# A nanobody against a surface antigen domain-containing protein

A methionine on a short helix lay at the heart of this site, among hydrophobic side chains from neighboring helices, loops and strands. The target was a surface antigen domain-containing protein, possibly just one domain of it. All structures here were computed, and every statement about binding is a prediction drawn from a modeled interface, with nothing measured.

Target sequence: MSFEKPKNALLTRCVRAMSPLLLLTGMTAAQASNLNFLNDTPMSYIKKPDMDSIKVALTDVLNTKKDGETTQWTNKGTGNSVKIDAAMTPESTSHEGSKTCRNVAVVLSAKGQSMNLHPRFCGTGKTDWALQKR

Starting nanobody: QVKLEESGGGLVQAGGSLRLSCAASGRTDDIKQVGWFRQTPGKERELVAAIFWLFDVTHYADSVKGRFTISRDNAKSTVYLQMNSLKPEDTAVYYCAARNFGSSSLYWGPGTQVTVSS

Backbone model:
């Protein structure tokens, strides 16, 4: 009587229930990519030197260009192998006390894609332009 | 090396508001983007909102659009999450995370608890 057992099919099922394959397949890769929401946009190709370069060009636009006047920027010379272009057009200018505020349309392009951005900046008209919240 | 610390969590009734802060210290000049994530027990972290450092381009999960606003203060190296019209399902531990230029890895804060009671 007694102790025939049980061996195998149950043990095999328990081993499969541990599901080490499920642990390997599901867990880490998806969470690590959540901040990549810009991956299919020109913004995803920007490197630090590109960001420094476009900020310089934008400051010149803010200081010297009229509303409706479009300036072209490209990232030549930044060391990035991906070509990035921006068309920057001041849209509106207002005076708020001692500050001047400007909305700028920016069409950023890379790898055959583009995105439209409308940042707002306020400053006293020199190097103190500050990006505003929308 | 970037160090992140969240604050501003707590207990609030449904319909109320909270403002979370994520203070960054260390090498903050290389930050590319910051996100707020949340996690409930037994579930994976989910992205709630994110901000990209160039032009403060933002992104929101569908479940929080119109209720939550991400913003930053560059002078203080601080990112904020304004949470309005809070619901019990917003109850979670909220984490901020940063990504630097040239890195695929995230730096995480320790998290802050948000509890929304009915």
């Amino acid at each position: 009587m007694s102790f025939e057992k049980p061996k195998n099919a149950l043990l095999t099922r328990c081993v499969r229930a541990m599901s080490p394959l499920l642990l390997l397949t599901g867990m880490t890769a998806a969470q690590a990519s959540n901040l990549n929401f810009l991956n299919d946009t020109p913004m995803s190709y920007i490197k630090k030197p590109d960001m420094d370069s476009i900020k310089v060009a934008l400051t010149d636009v803010l200081n010297t260009k009229k509303d409706g006047e479009t300036t072209q920027w490209t990232n030549k010379g930044t060391g990035n192998s991906v070509k990035i272009d921006a068309a920057m057009t001041p849209e509106s200018t207002s005076h708020e006390g001692s500050k001047t505020c400007r909305n700028v349309a920016v069409v950023l392009s890379a790898k055959g894609q583009s995105m439209n951005l409308h940042p707002r900046f306020c400053g006293t008209g020199k190097t103190d332009w500050a990006l505003q919240k929308r | 090396q970037v160090k992140l610390e969240e604050s501003g969590g707590g207990l609030v009734q449904a319909g109320g508001s909270l403002r979370l802060s994520c203070a960054a210290s260390g090498r903050t000049d290389d930050i590319k983007q910051v996100g707020w994530f949340r996690q409930t027990p037994g579930k994976e972290r989910e992205l709630v909102a994110a901000i990209f450092w160039l032009f403060d381009v933002t992104h929101y999960a569908d479940s929080v659009k119109g209720r939550f606003t991400i913003s930053r203060d560059n002078a203080k190296s601080t990112v904020y999450l304004q949470m309005n019209s809070l619901k019990p399902e917003d109850t979670a531990v909220y984490y901020c995370a940063a990504r630097n230029f040239g890195s695929s890895s995230l730096y995480w804060g320790p998290g802050t608890q948000v509890t929304v009671s009915s």

Numbering is sequential along each chain and follows no antibody scheme. The methionine, target M43, initially met binder F52, L54 and V57 in CDR2. Binder F55 reached toward the target's strands, while F101 in CDR3 lay against target I46, K47, K48 and M51. Each candidate carried edits to the parent, the best nanobody up to that point.

## 1. F52L, L54V, H59V

The F52L/L54V/H59V variant showed reduced predicted binding. Binder L52 kept target L38 and M43, and V59 added target L38, but the shorter V54 no longer reached target I46. Lost reach may have mattered, though the three CDR2 edits were not separated.

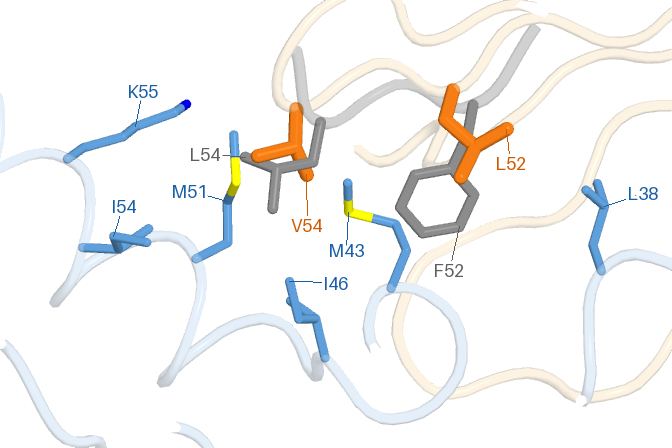
L54V and F52L near target L38, M43 and I46, with old side chains gray, new ones orange and target residues blue. Here and below, any dashes link polar atoms that lie close in one sampled model; the text counts only contacts that most of the models share.

## 2. K32P, L54I

In silico, K32P with L54I lowered affinity. The pose shifted, and proline in CDR1 lost the lysine's faint contact with target S44. Binder I54 traded target M43 and I46 for K55, keeping M51. Isoleucine is as greasy as leucine but branches nearer the backbone, so shape may have counted.

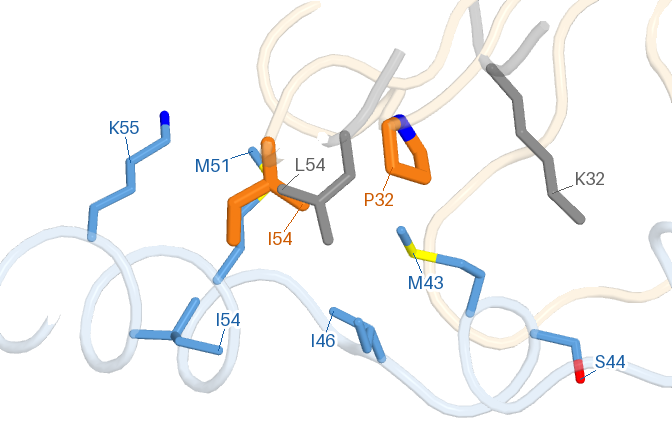
L54I and K32P near target M43, S44, I46 and K55.

## 3. A50V, F55I, T58K

The A50V/F55I/T58K variant's predicted affinity sank far below the parent's. No reliable pose emerged to explain why. In the parent, binder A50 had rested on target F37, and F55 on target L58, V106, L117, P119 and F121, so two hydrophobic contact points changed together. Binder T58 had had no consistent partner.

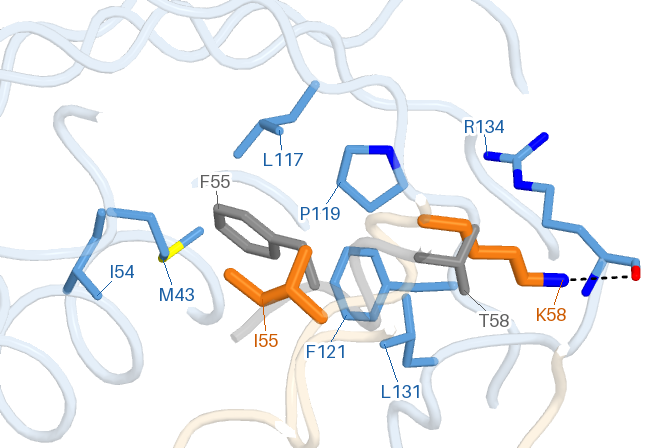
F55I and T58K near target L117, P119, F121 and L131.

## 4. D29E, L54N, R99F

The D29E/L54N/R99F variant showed weaker modeled binding. Polar N54 kept target M51 but lost M43 and I46, and neighboring binder F55 left target L58 and F121 while gaining M43. An amide probably suited this oily surface poorly. Binder F99 settled against target L35, and E29, like the aspartate, only grazed target K48.

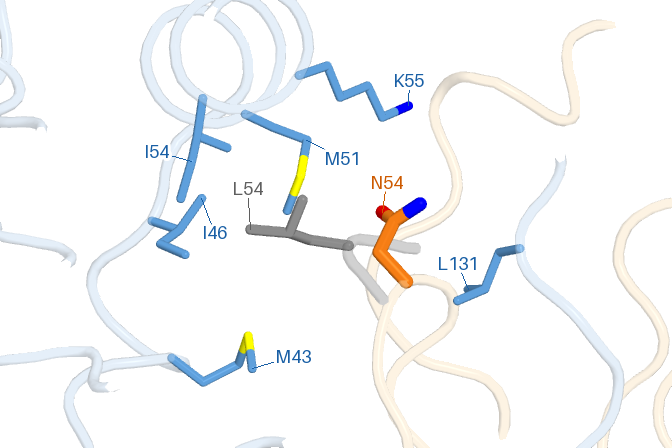
L54N near target M43, I46 and M51.

## 5. F55L, D56W, V57P

In silico, F55L, D56W and V57P together raised affinity, and this candidate became the parent. Binder L55 held target V106, L117 and P119 but gave up L58 and F121. W56 added target Q132 to L131, and P57 added target M115 to M43 and L117. Binder N74 also gained a hydrogen bond to the backbone of target L131.

Tryptophan's broad face and proline's stiffening of CDR2 could both have helped, but no edit could be credited alone.

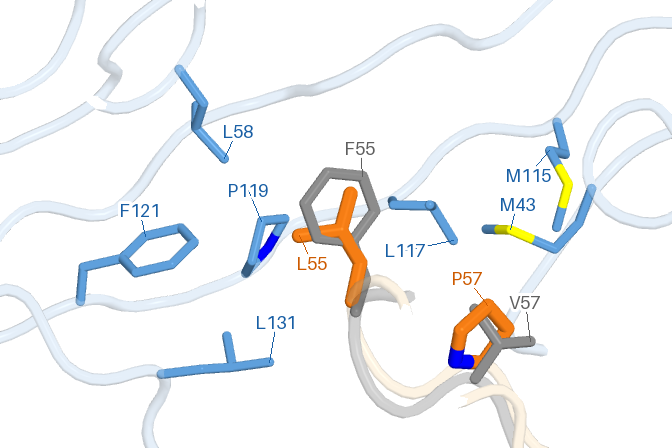
F55L and V57P near target M43, M115, L117 and P119.

## 6. K32N, S104R

The K32N/S104R variant's predicted affinity stayed about level with the parent's, and the edits were not kept. In a shifted pose, binder position 32 moved its hydrogen bonding from the backbone of target S44 and I46 to that of M43. In CDR3, R104 bonded to target N39 and S44, where serine had had no regular partner. Losses may have offset this: binder F52 left target L38, and the N74 bond disappeared.

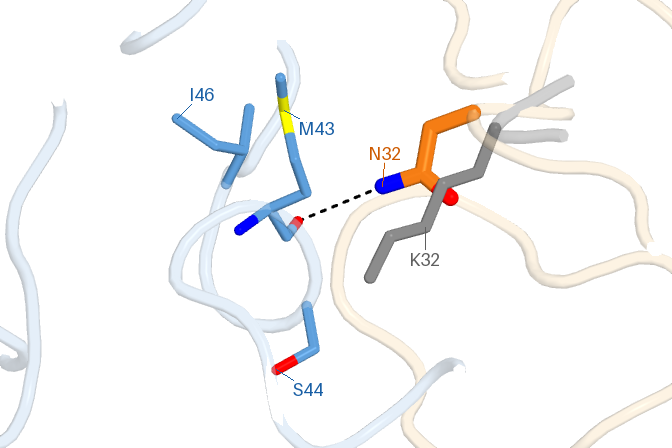
K32N near target M43, S44 and I46.

## 7. W56F, H59S, R99K

The W56F/H59S/R99K variant showed reduced predicted binding. Each replacement was smaller and gave something up. Binder F56 lost target Q132, S59 lost target L38, and K99 merely brushed target L35 where arginine had hydrogen-bonded to N36. Any of these losses could have contributed.

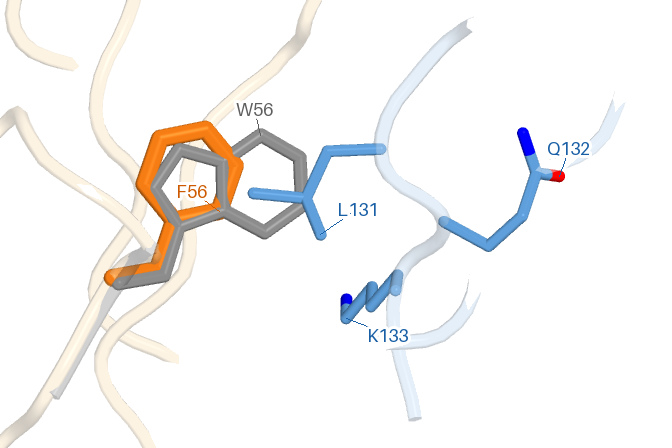
W56F near target L131, Q132 and K133.

## 8. D30N, F52T, R99K

In silico, D30N, F52T and R99K lowered affinity sharply. Binder K99 preserved the bond to target N36 this time, and position 30 in CDR1 still only skimmed target K48. The losses lay in CDR2: T52 left target L38, L54 left target M43 and I46, and L55 left target V106. The ring at 52 may have been supporting its neighbors' packing.

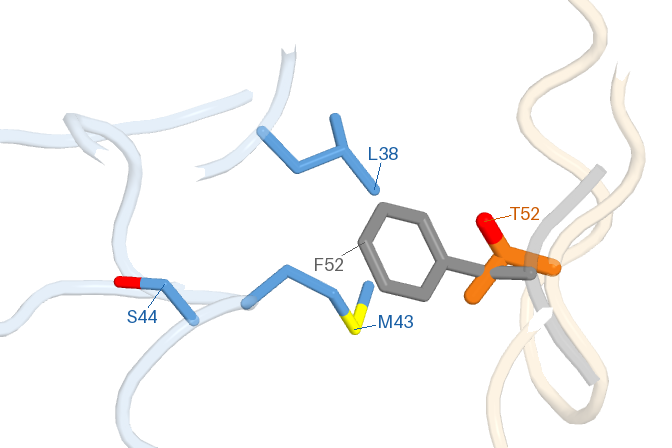
F52T near target L38, M43 and S44.

## 9. K32N, F101G, S104R

The K32N/F101G/S104R variant's predicted affinity rose above the parent's, and all three edits were carried forward. Glycine surrendered the ring's packing on target I46, K47, K48 and M51, and the pose shifted. Binder G102 formed a backbone-to-backbone hydrogen bond with target S44, N32 bonded to the backbone of target M43 and I46, and R99 bonded to target N39. R104 made no lasting contact.

Only F101G distinguished this from candidate 6, so it made the difference in that background. Removing the ring probably let CDR3 approach the target's main chain.

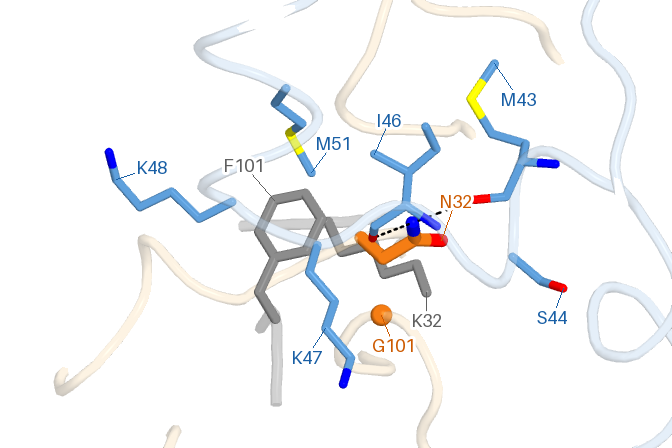
K32N and F101G near target M43, S44, I46 and K48.

## 10. I31R, L55F, R99F

The I31R/L55F/R99F variant showed greatly reduced predicted binding. Its pose was too uncertain to interpret. The edits put a charge where binder I31 had grazed target M51, enlarged the residue facing target V106 and P119, and removed the side chain bonded to target N39. Since the starting design had accommodated F55, that ring was no obvious culprit.

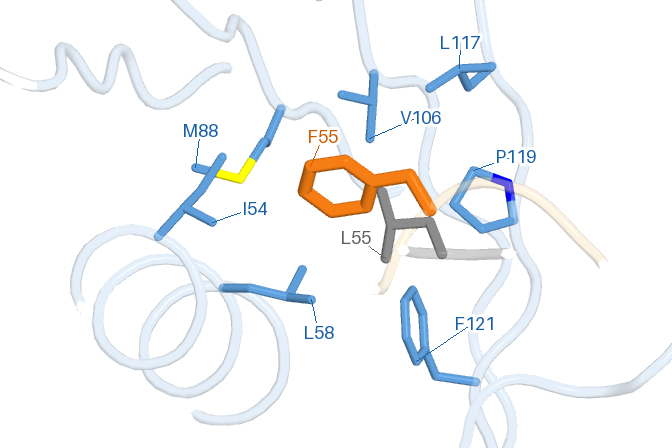
L55F near target V106, L117, P119 and F121.

## 11. N32L, W56D, G101F

In silico, N32L, W56D and G101F weakened binding. Binder F101 recovered its old contacts in a shifted pose, and D29 gained a salt bridge to target K48. However, the bond from binder G102 to target S44 vanished, and L32 could not reproduce asparagine's hydrogen bonds. D56 still touched target L131. The result fitted the idea that a ring at 101 obstructed backbone pairing.

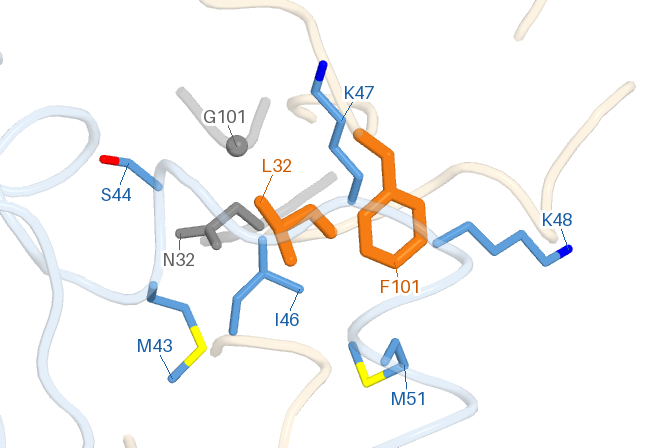
N32L and G101F near target M43, S44, I46 and K48.

## 12. Q33M, L55S

The Q33M/L55S variant's modeled affinity fell far below the parent's. Binder M33 in CDR1 kept glutamine's contact with target L38, but S55 lost target V106 and P119 and only grazed L131. The pose moved, and binder L54 came off target M43 and I46. Serine was probably too small and polar for the hydrophobic patch on the strands.

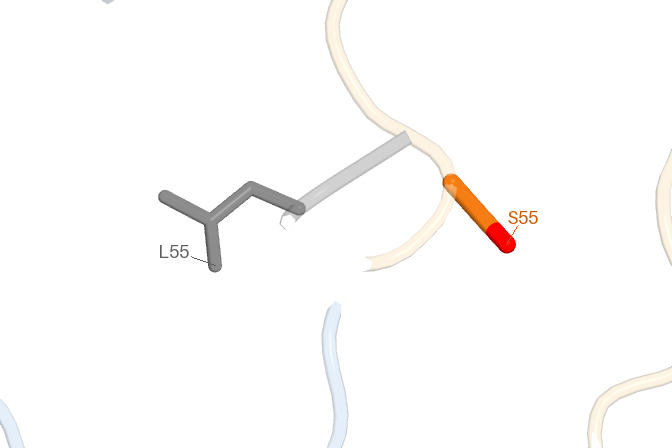
L55S, with the old binder laid onto the new pose and no target residue near enough to draw.

## 13. I31Y, P57W

The I31Y/P57W variant showed much weaker predicted binding. Binder W57 added target F37 and M115 to proline's partners, while Y31 lost isoleucine's light contact with target M51. In the altered pose, binder L54 again left target M43 and I46. The bulky indole may have gained its contacts by displacing the rest of CDR2.

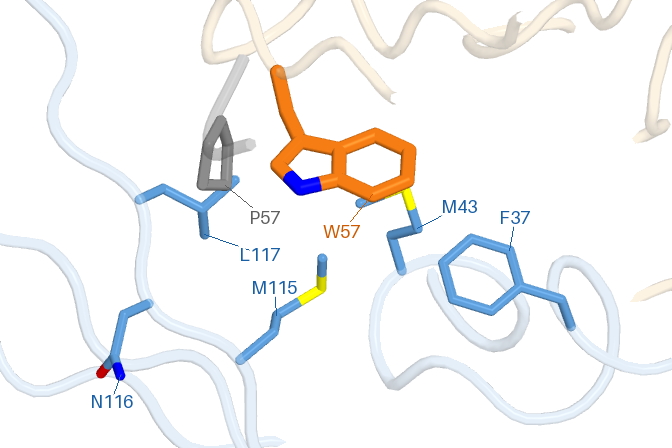
P57W near target F37, M43, M115 and L117.

## 14. D30R, N32T, F52I

In silico, D30R, N32T and F52I cut affinity steeply. Without a dependable pose, the cause remained open. The edits reversed a charge near target K48, shortened the side chain bonded to the backbone of target M43 and I46, and removed the ring against target L38 and M43.

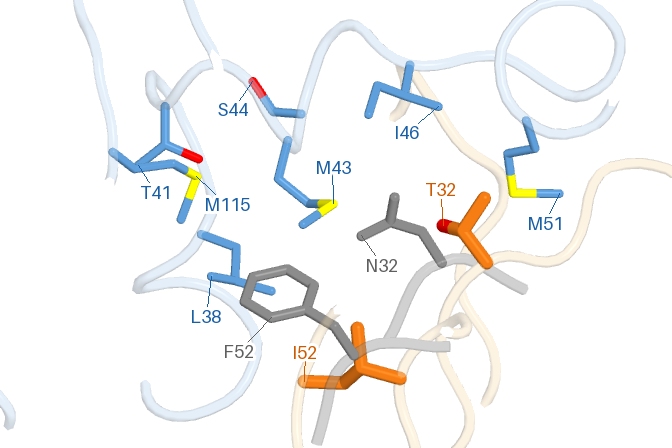
N32T and F52I near target L38, M43, S44 and I46.

## 15. Q33H, F52S, R99L

The Q33H/F52S/R99L variant's predicted affinity dropped far below the parent's. Again there was no trustworthy pose to read. Binder Q33 and F52 had both lain against target L38, and R99 had bonded to target N39, so the edits may have undermined packing and polar bonding along the same loop.

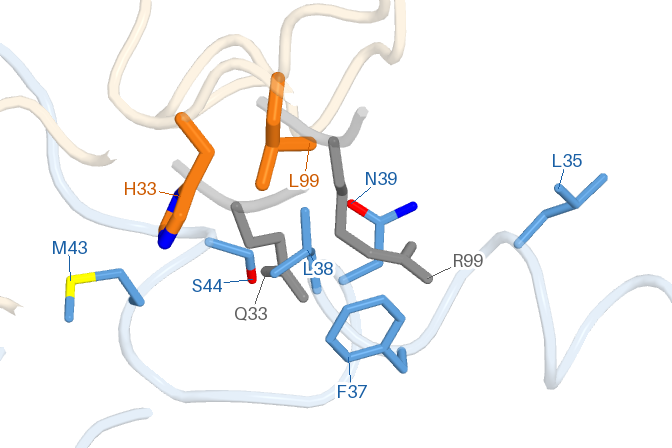
R99L and Q33H near target F37, L38 and N39.

## 16. N32L, F52Y, W53T

The N32L/F52Y/W53T variant showed essentially unchanged predicted binding, and the parent stayed. Binder Y52 lost target L38 but kept M43, added S44 and hydrogen-bonded to T41. L32 replaced hydrogen bonds with packing on target M43, S44 and I46, while T53 only brushed tryptophan's partner, target M51. These gains may have balanced the losses, which included binder G102's bond to target S44.

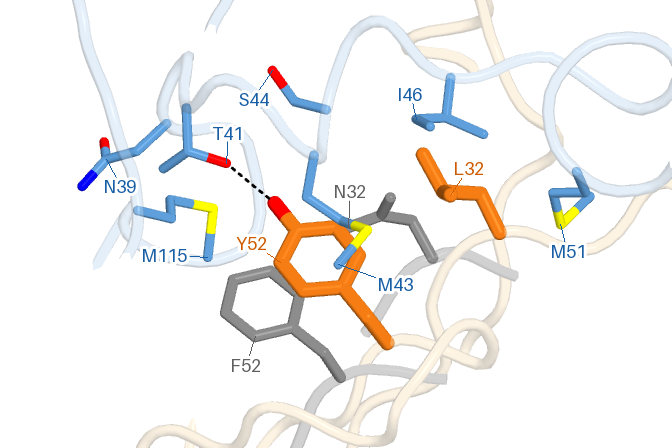
F52Y and N32L near target T41, M43, S44 and I46.

## 17. V34T, W53T

In silico, V34T with W53T raised affinity, and this candidate became the parent. Binder T53 in CDR2 lay against target M51, as tryptophan had, while position 34 in CDR1 had no consistent target contact before or after. The contacts did not explain the gain, and neither edit was tested alone.

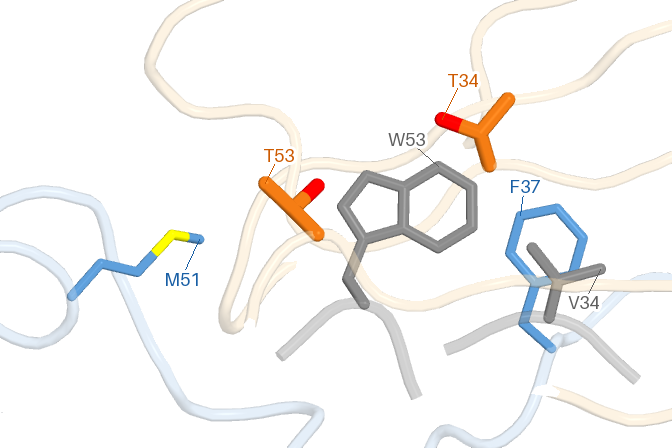
W53T and V34T near target F37 and M51.

## 18. F52Y, A98T, G102L

The F52Y/A98T/G102L variant's predicted affinity sank far below the parent's, with no credible pose. Binder F52 had contacted target L38, M43 and S44, while A98 had had no steady partner. Tyrosine had been tolerated in candidate 16, so suspicion fell on the CDR3 edits. Leucine may have disrupted the backbone pairing of binder G102 with target S44.

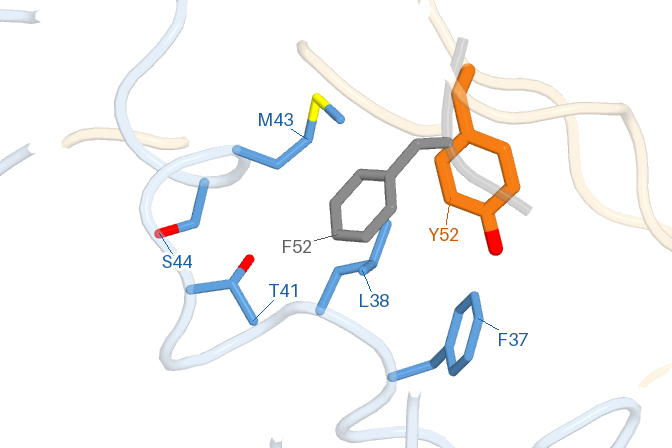
F52Y near target L38, T41, M43 and S44.

## The resulting design

Candidate 17 was the best overall, with far better predicted binding than the start and a confidently modeled interface. It carried K32N, V34T, W53T, F55L, D56W, V57P, F101G and S104R.

Final nanobody: QVKLEESGGGLVQAGGSLRLSCAASGRTDDINQTGWFRQTPGKERELVAAIFTLLWPTHYADSVKGRFTISRDNAKSTVYLQMNSLKPEDTAVYYCAARNGGSRSLYWGPGTQVTVSS

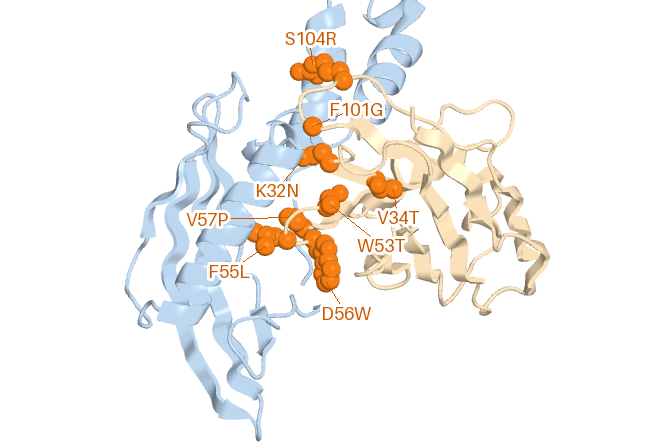
The final complex, with the target pale blue, the binder pale orange and side chains that differ from the start as orange spheres.

## What the target wants

The predictions favored a hydrophobic CDR2 fitted around target M43. That meant an aromatic ring at binder 52, leucine at 54 reaching target M43 and I46, and compact proline at 57. Leucine at 55 covered target V106, L117 and P119, tryptophan at 56 lay along target L131 to K133, and threonine at 53 sufficed against target M51. Binder F37, L47 and A50 packed around the target's own F37.

Beside this packing, the models favored hydrogen bonds to the target's backbone from M43 to I46, supplied by binder N32 and G102, with glycine at 101 apparently making room. Binder R99 bonded to target N39 and S44, and R104 formed a salt bridge with target D40 in the final model.

The predictions argued against non-aromatic residues at binder 52, replacing L54 or R99, serine at 55, and bulk at 57, 101 or 102. These edits all came in combinations, so the warnings apply less firmly to any one alone. Added contacts were a poor guide when they came at the cost of the packing around target M43 and I46.